User: My target is the core-binding domain of a XerD-like tyrosine recombinase from Streptococcus mutans serotype c, and my binder is a nanobody. Where do they meet?

Target: MITFISKFLASKSLTLNSQKSYLYDLQQFAEIIGEEVTPNKLKLYEQSLADLKVSAKKRKISAVNQFLFFLY

Starting nanobody: AVQLQASGGGFVQPGGSLRLSCAASGFSIDDAMTGWFRQAPGKEREFVSAIDWDGGNRYYADSVKGRFTISRDNSKNTVYLQMNSLRAEDTATYYCAAAGIGLGKPELVDYWGQGTQVTVSS

In silico complex, binder last:
């Protein structure tokens, strides 16, 4: 999973700051998910965001959804 | 209770157009990714299109890219699928779907709507 993060970021036209933000969010996601995306692991990831402000939660989930669609 | 009410299906000739609607209740489309799957007889349910929480990111299966357009109207809490240049292969029951994360495979969907039938035939 982590090796695909670099490939995903290379596929986007991002500023350096945006790349750093996406990388941080996707590395946190990959730590929880591990090698295989399952419904239970996605729920664990979503729960890990429960204490964040709504805007931060939405930003992280948007990055994750874009990455998941890249992997599909 | 969460509900997704799909409508707008019908019979259409090849090359024709239809617009599907999905009215959501029990949640706001600002809080979930919403989209469409379809299932032809004897086949597995497949991803068609999805739109992100803010409408900024839109996703399409390769088989429909360039022909289908997903959109939404937040004032009506409704998601739309404009289907142009329809082909016989597009014949299926179309299902509205919602998920917080990962709306791209059927097993990751949190909520399903009832299907609406689209039939493309000469």
């Amino acid at each position: 999973m982590i090796t695909f993060i670099s490939k995903f970021l290379a596929s986007k036209s991002l500023t350096l700051n945006s790349q750093k933000s996406y990388l941080y969010d996707l590395q946190q996601f990959a730590e929880i998910i591990g090698e295989e995306v399952t419904p239970n692991k996605l729920k664990l990831y979503e729960q890990s965001l429960a204490d964040l402000k709504v805007s931060a939660k939405k930003r992280k989930i948007s990055a994750v959804n874009q990455f998941l669609f890249f992997l599909y | 209770a969460v509900q997704l009410q799909a409508s707008g299906g019908g019979f259409v000739q090849p090359g024709g157009s239809l617009r599907l609607s999905c009215a959501a209740s029990g949640f706001s489309i600002d809080d979930a990714m919403t989209g469409w799957f379809r299932q032809a007889p004897g086949k597995e349910r497949e991803f068609v299109s999805a739109i992100d929480w803010d409408g900024g990111n839109r996703y399409y299966a390769d088989s429909v890219k360039g022909r289908f357009t997903i959109s939404r109207d937040n004032s009506k809490n409704t998601v739309y699928l404009q289907m142009n240049s329809l082909r016989a292969e597009d014949t299926a029951t179309y299902y509205c779907a919602a998920a917080g994360i990962g709306l791209g495979k059927p097993e990751l969907v949190d909520y399903w709507g009832q299907g609406t039938q689209v039939t493309v035939s000469s």

Model: The site is mostly helical, mixing greasy target side chains such as L42, I61 and F69 with polar ones such as K58, N65 and Q66. Numbering is sequential along each chain, with no antibody scheme. All structures here are modeled, so every effect on binding is a prediction, not a measurement.

User: Binder L108, in CDR3, rests against target P39 and L42. True or false: L108->F changes binding very little.

Model: True, as predicted. The ring also reaches target V37, T38 and Y72, but binder I101 loses target L42 and E46, so the changes may cancel. The starting design remains the parent, the best so far, on which the next variant is built.

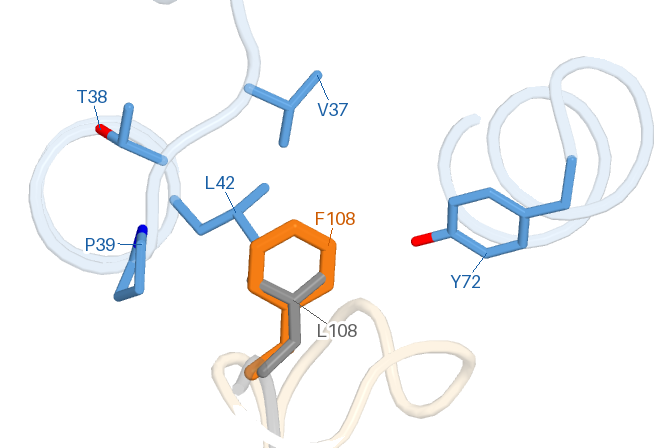
L108->F beside target V37, T38, P39, L42 and Y72, with the old side chain gray, the new one orange and target residues blue. In every panel, a dashed line is a polar contact in that particular model; only those that persist from model to model count as bonds in the text.

User: In CDR1, the backbone of binder D30 hydrogen-bonds to target K58. After D30->S, does the nanobody bind more or less avidly?

Model: Apparently neither; predicted binding is unchanged. Serine keeps that bond, presumably because it needs no particular side chain. The parent stays.

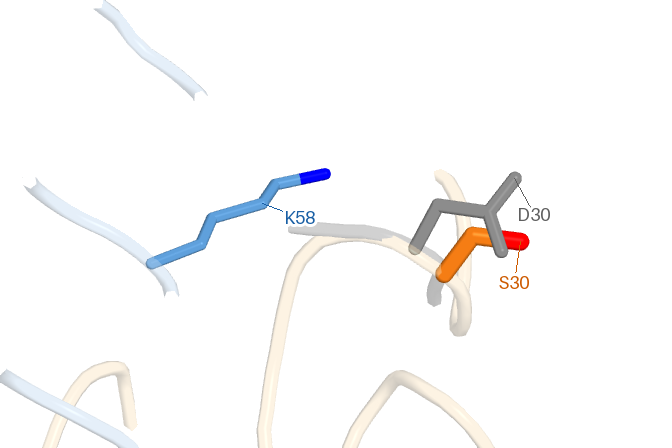
D30->S beside target K58.

User: Binder W53, in CDR2, contacts target K58 and I61, while G104, in CDR3, grazes target F69 and Y72. Is W53->S + G104->V likely to gain or lose affinity?

Model: Likely to gain slightly, by prediction, and this becomes the parent. S53 has no lasting contact, while V104 nestles against target L68, F69 and Y72. Covering that hydrophobic patch may outweigh losing the tryptophan, though the two mutations' effects cannot be separated.

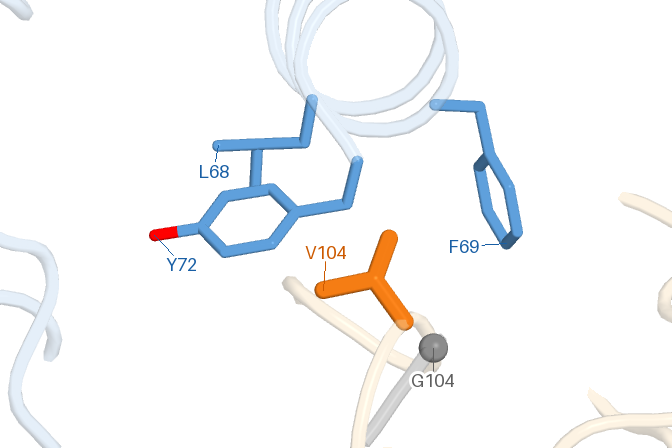
G104->V beside target L68, F69 and Y72.

User: Binder L103, in CDR3, only brushes target F69. Does L103->G reduce affinity?

Model: Yes, predicted affinity falls, so leucine stays. Glycine makes no stable contact, binder M33 loses target F69, and binder V104 loses target L68. Perhaps the added flexibility unsettles the loop and its neighbors.

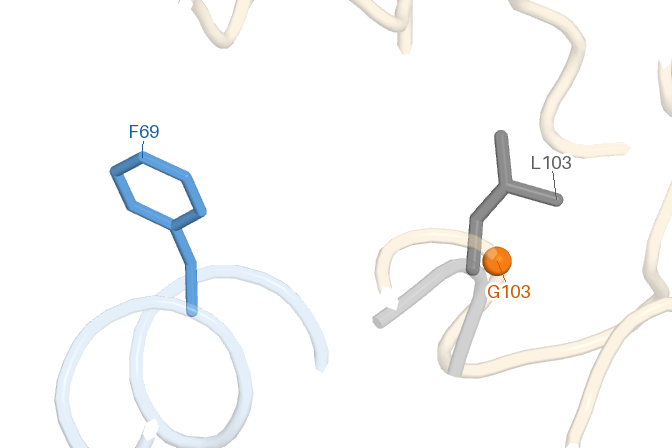
L103->G beside target F69.

User: Binder I101, also in CDR3, lies against target L42, Y45, E46 and I61. Is binding preserved with I101->L?

Model: Yes, essentially preserved in the model. Leucine keeps those partners and adds target V64, and binder D110 forms a salt bridge with target K43. These additions bring no evident benefit, and the parent stays.

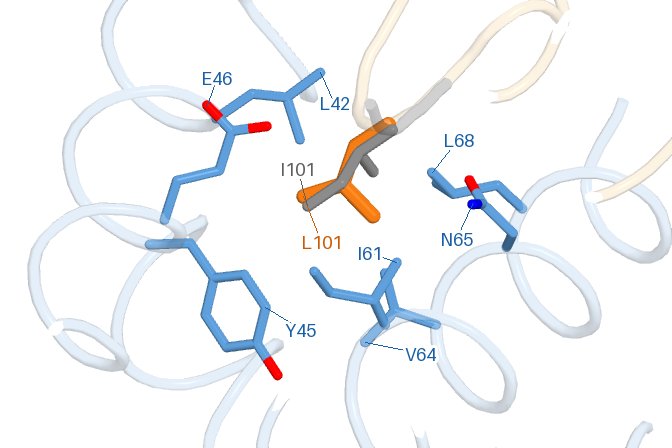
I101->L amid target L42, Y45, E46, I61 and V64.

User: Binder V104 touches target L68, F69 and Y72. True or false: V104->K changes binding very little.

Model: False; predicted binding deteriorates. Lysine keeps both aromatic contacts and hydrogen-bonds to the backbone of target Y72, but loses L68. A long, charged side chain probably suits this greasy patch poorly. Valine is kept.

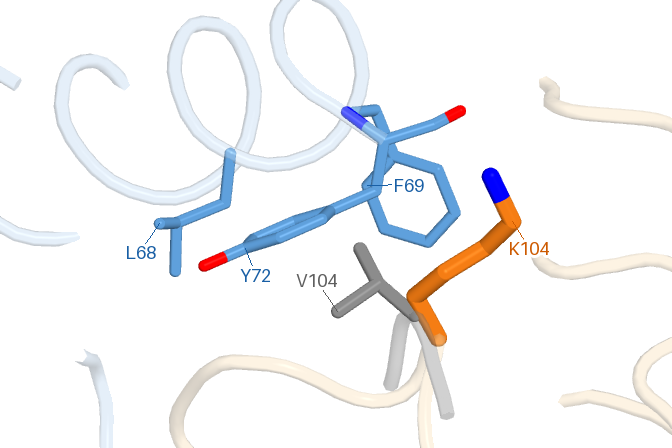
V104->K beside target L68, F69 and Y72.

User: In CDR3, binder G102 hydrogen-bonds through its backbone to target N65. After G102->S, is the target bound more or less avidly?

Model: Far more avidly, the model suggests, making this the new parent. Serine hydrogen-bonds to target N65. In CDR2, binder D52 gains a hydrogen bond to target S62, while binder Y59 meets target N65 and bonds to the backbone of Q66. Serine offers a hydroxyl and is less flexible than glycine, which may settle both loops against this polar stretch.

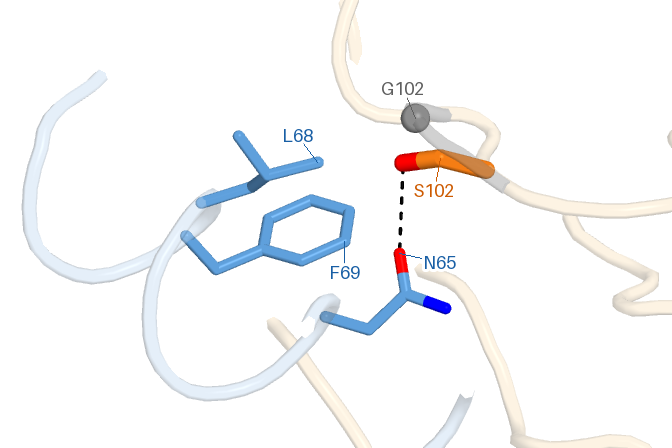
G102->S beside target N65, L68 and F69.

User: Binder D30 has its backbone bond to target K58, and binder D52 now bonds to target S62. Assess whether D30->E + D52->A is likely to gain or lose affinity.

Model: Likely neither; computed affinity holds, and the parent stays. E30 keeps the backbone bond, while binder A52 and N57 both lack bonds to target S62. A salt bridge gained between binder D31 and target K58 may compensate.

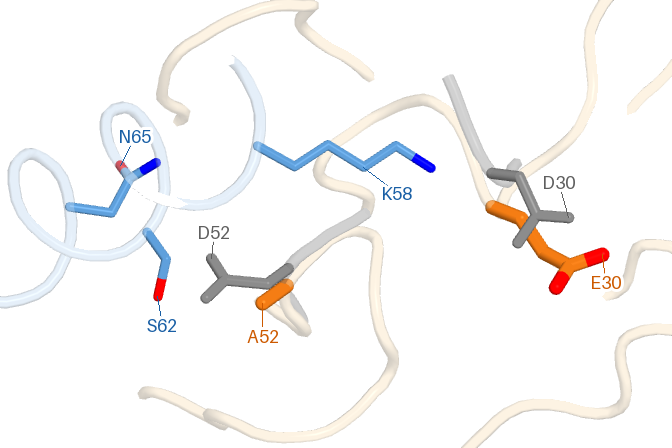
D30->E + D52->A with target K58, S62 and N65.

User: Binder N57, in CDR2, hydrogen-bonds to target S62 and leans on Q66. Does N57->D reduce affinity?

Model: No, predicted affinity stays as it is. The similarly sized aspartate bonds to both target residues, while binder D52 loses its bond to S62, plausibly an even trade. The mutation is not kept.

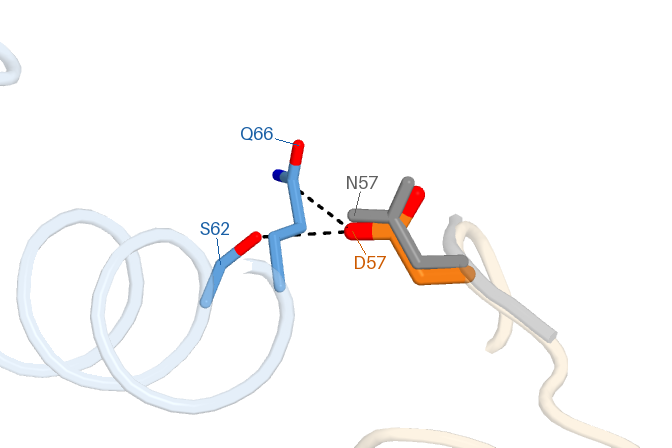
N57->D beside target S62 and Q66.

User: Binder N57 contacts target S62 and Q66, and binder V104 covers target L68, F69 and Y72. Is binding preserved with N57->I + V104->G?

Model: No, it is predicted to weaken, so the parent stands. Isoleucine touches target Q66 but cannot bond to S62, and glycine merely skims F69 and Y72. Uncovering the hydrophobic patch is a plausible cause, although this pair does not isolate it.

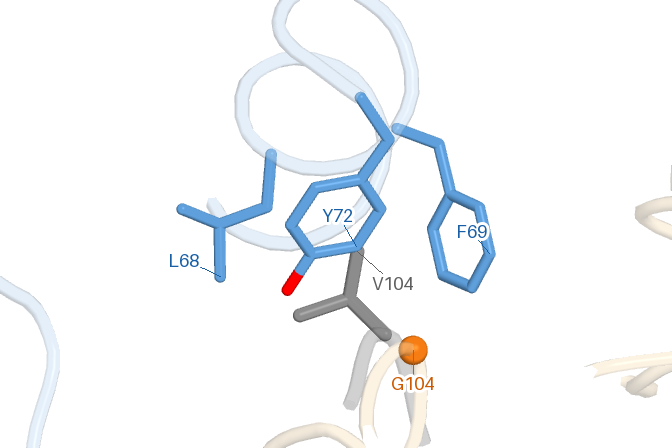
V104->G beside target L68, F69 and Y72.

User: Binder L108 now touches target V37, P39 and L42. True or false: on this parent, L108->F changes binding very little.

Model: False, narrowly; predicted binding improves slightly, and this becomes the parent. The ring keeps those contacts and adds target T38, while binder I101 trades target L42 for Y45. The same mutation was neutral earlier, so its value seems to depend on the surrounding residues.

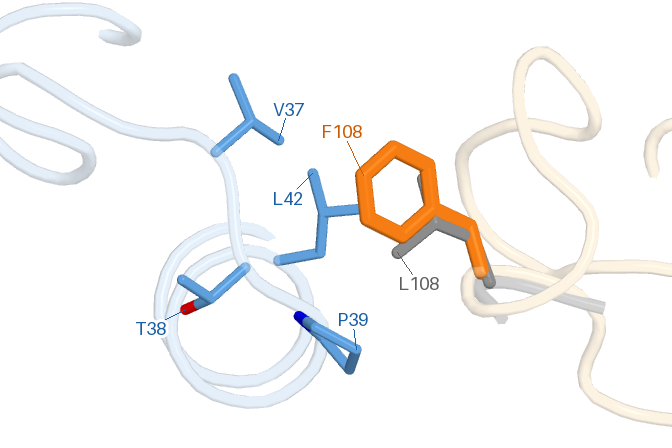
L108->F beside target V37, T38, P39 and L42.

User: Binder I101 now contacts target Y45, E46 and I61, with a backbone bond to N65. After I101->L here, is binding more or less avid?

Model: Less avid, according to the model, so isoleucine stays. Leucine swaps target E46 for L42, and binder Y59 loses its bond to the backbone of target Q66. Since leucine was tolerated before, the present interface may be more sensitive to side-chain shape.

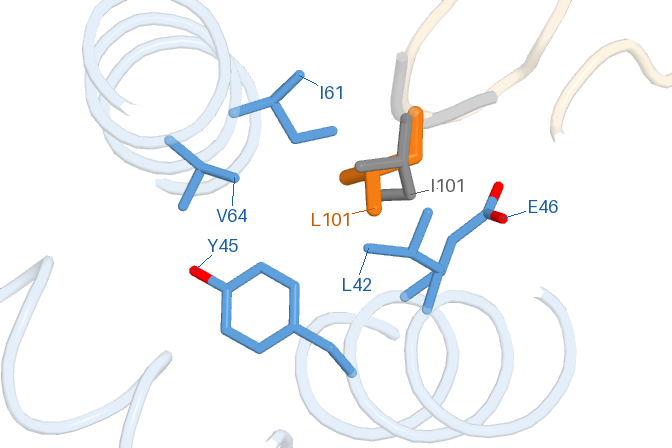
I101->L amid target L42, Y45, E46, I61 and V64.

User: Binder M33, in CDR1, sits against target N65 and F69. Is M33->H likely to gain or lose affinity?

Model: Likely neither; affinity is expected to hold, and the parent is unchanged. Histidine touches target I61 and N65, binder D52 shifts its bond from target S62 to N65, and binder N57 loses S62. This polar network seems able to rearrange at little cost.

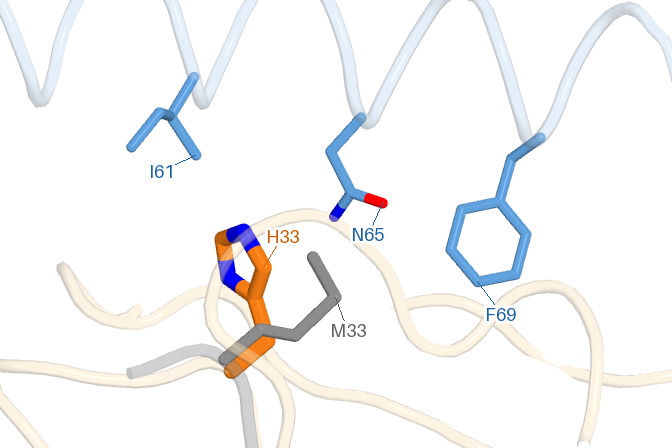
M33->H beside target I61, N65 and F69.

User: Binder D30 bonds to target K58, while binder Y59 lies along target N65, Q66 and F69 and bonds to the Q66 backbone. Does D30->E + Y59->T reduce affinity?

Model: Yes, predicted affinity drops sharply, and neither mutation is kept. E30 retains its backbone bond, but T59 reaches only target F69. Binder M33 loses F69, and both bonds to target S62 disappear. Removing the tyrosine is the likelier cause, since D30->E was tolerated in another pair.

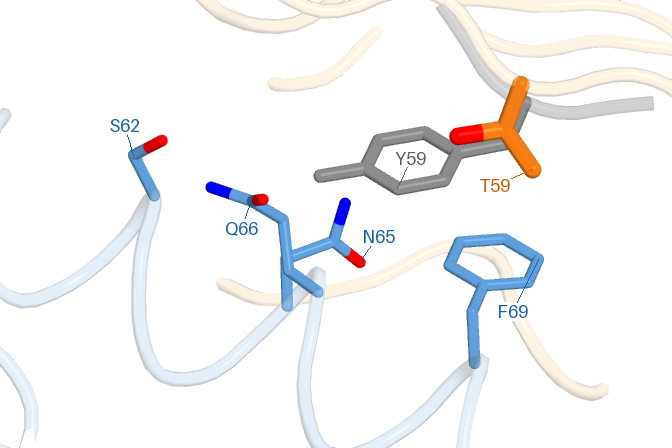
Y59->T beside target S62, N65, Q66 and F69.

User: Binder D30 still holds target K58 through its backbone. Is binding preserved with D30->Y?

Model: Yes, modeled binding is essentially preserved. The bond persists and no other contact changes, again suggesting that this side chain matters little. The parent stays.

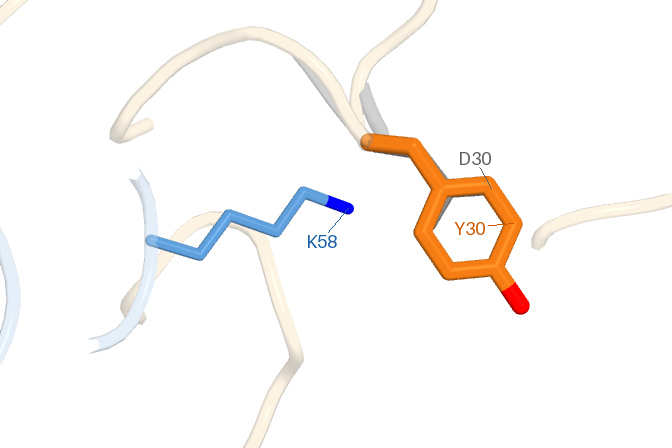
D30->Y beside target K58.

User: Binder N57 meets target S62 and Q66, and binder K105, in CDR3, rests on target Y72. True or false: N57->I + K105->R changes binding very little.

Model: True, by prediction, so the parent remains. I57 keeps target Q66 and R105 keeps Y72, while both bonds to target S62 vanish. Those bonds look dispensable, which points toward V104->G as the trouble in the earlier pairing with N57->I.

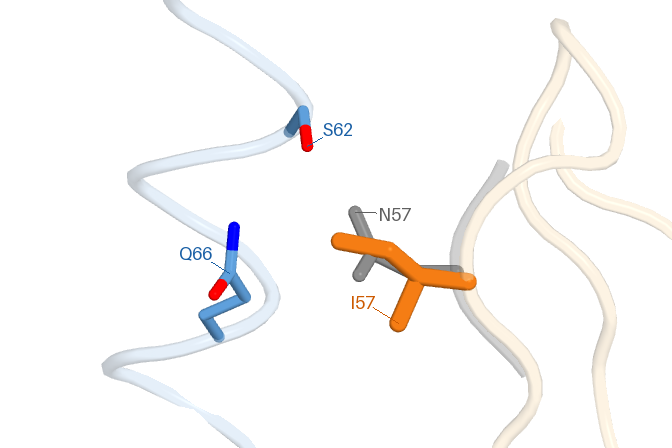
N57->I beside target S62 and Q66.

User: Binder V104 still sits against target L68, F69 and Y72. After V104->M, does the nanobody bind more or less avidly?

Model: Less avidly, the prediction suggests, so valine stays. Methionine keeps the aromatic contacts but misses target L68, as lysine and glycine did, and binder K105 loses target Y72. Hydrophobicity alone seems insufficient; valine's compact, branched shape probably matters.

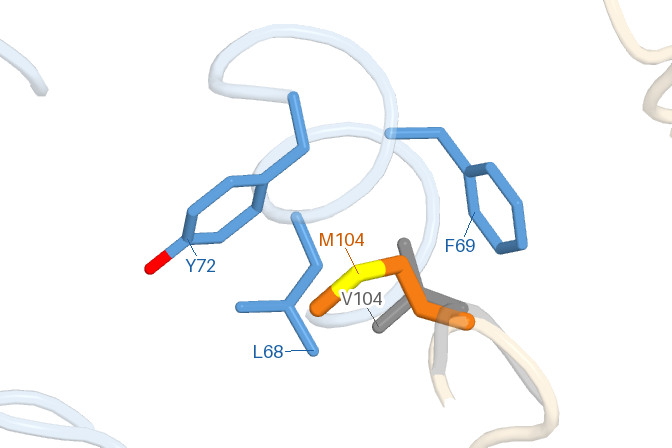
V104->M beside target L68, F69 and Y72.

User: Binder Y59 spans target N65, Q66 and F69 and bonds to the Q66 backbone. Assess whether Y59->L alone is likely to gain or lose affinity.

Model: Likely to lose a great deal of predicted affinity, so tyrosine stays. Leucine retains only target F69. Binder M33 loses F69, I101 loses its bond to target N65, and V104 loses target Y72. Tyrosine's long ring and hydroxyl, which neither leucine nor threonine can match, may help seat the whole interface.

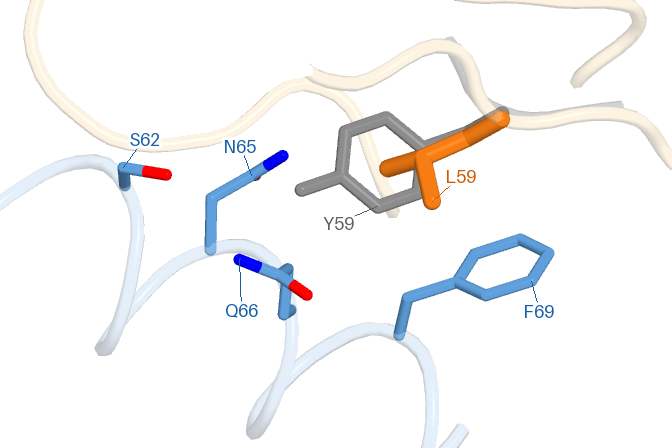
Y59->L beside target S62, N65, Q66 and F69.

User: Which design is best overall?

Model: The one carrying W53->S + G102->S + G104->V + L108->F. It is predicted to bind far better than the starting nanobody, with moderate confidence in the modeled interface.

Final nanobody: AVQLQASGGGFVQPGGSLRLSCAASGFSIDDAMTGWFRQAPGKEREFVSAIDSDGGNRYYADSVKGRFTISRDNSKNTVYLQMNSLRAEDTATYYCAAAGISLVKPEFVDYWGQGTQVTVSS

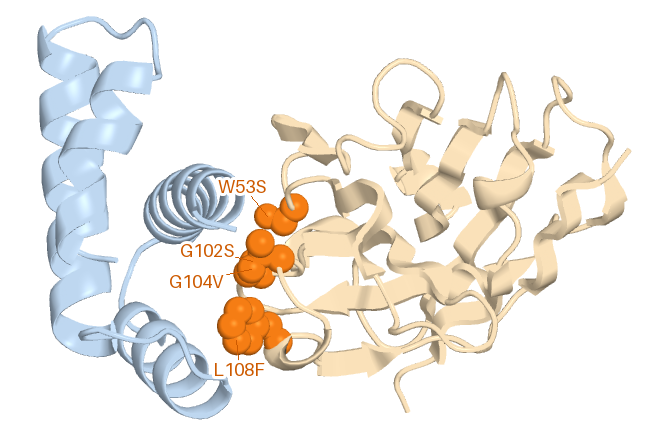
The final complex, with the target pale blue, the binder pale orange and side chains that differ from the start as orange spheres.

User: What does this target want from a binder?

Model: The predictions favor hydrogen bonds around target N65 and Q66, flanked by closely fitting hydrophobic contacts. On the binder, that means serine at 102 to bond with target N65, and tyrosine at 59 to span target N65, Q66 and F69. They also favor compact valine at 104 against target L68, F69 and Y72, and isoleucine at 101 against target Y45 and I61. Phenylalanine at 108, near target V37 to L42, offers a small, context-dependent gain.

Binder position 30 tolerates varied side chains, and the mutations at 33, 52, 57 and 105 appear in neutral variants, some only in pairs. Extra contacts alone do not ensure a predicted gain. The models argue against glycine at binder 103, against lysine, methionine and probably glycine at 104, and most strongly against trading the tyrosine at 59 for a smaller, nonaromatic side chain.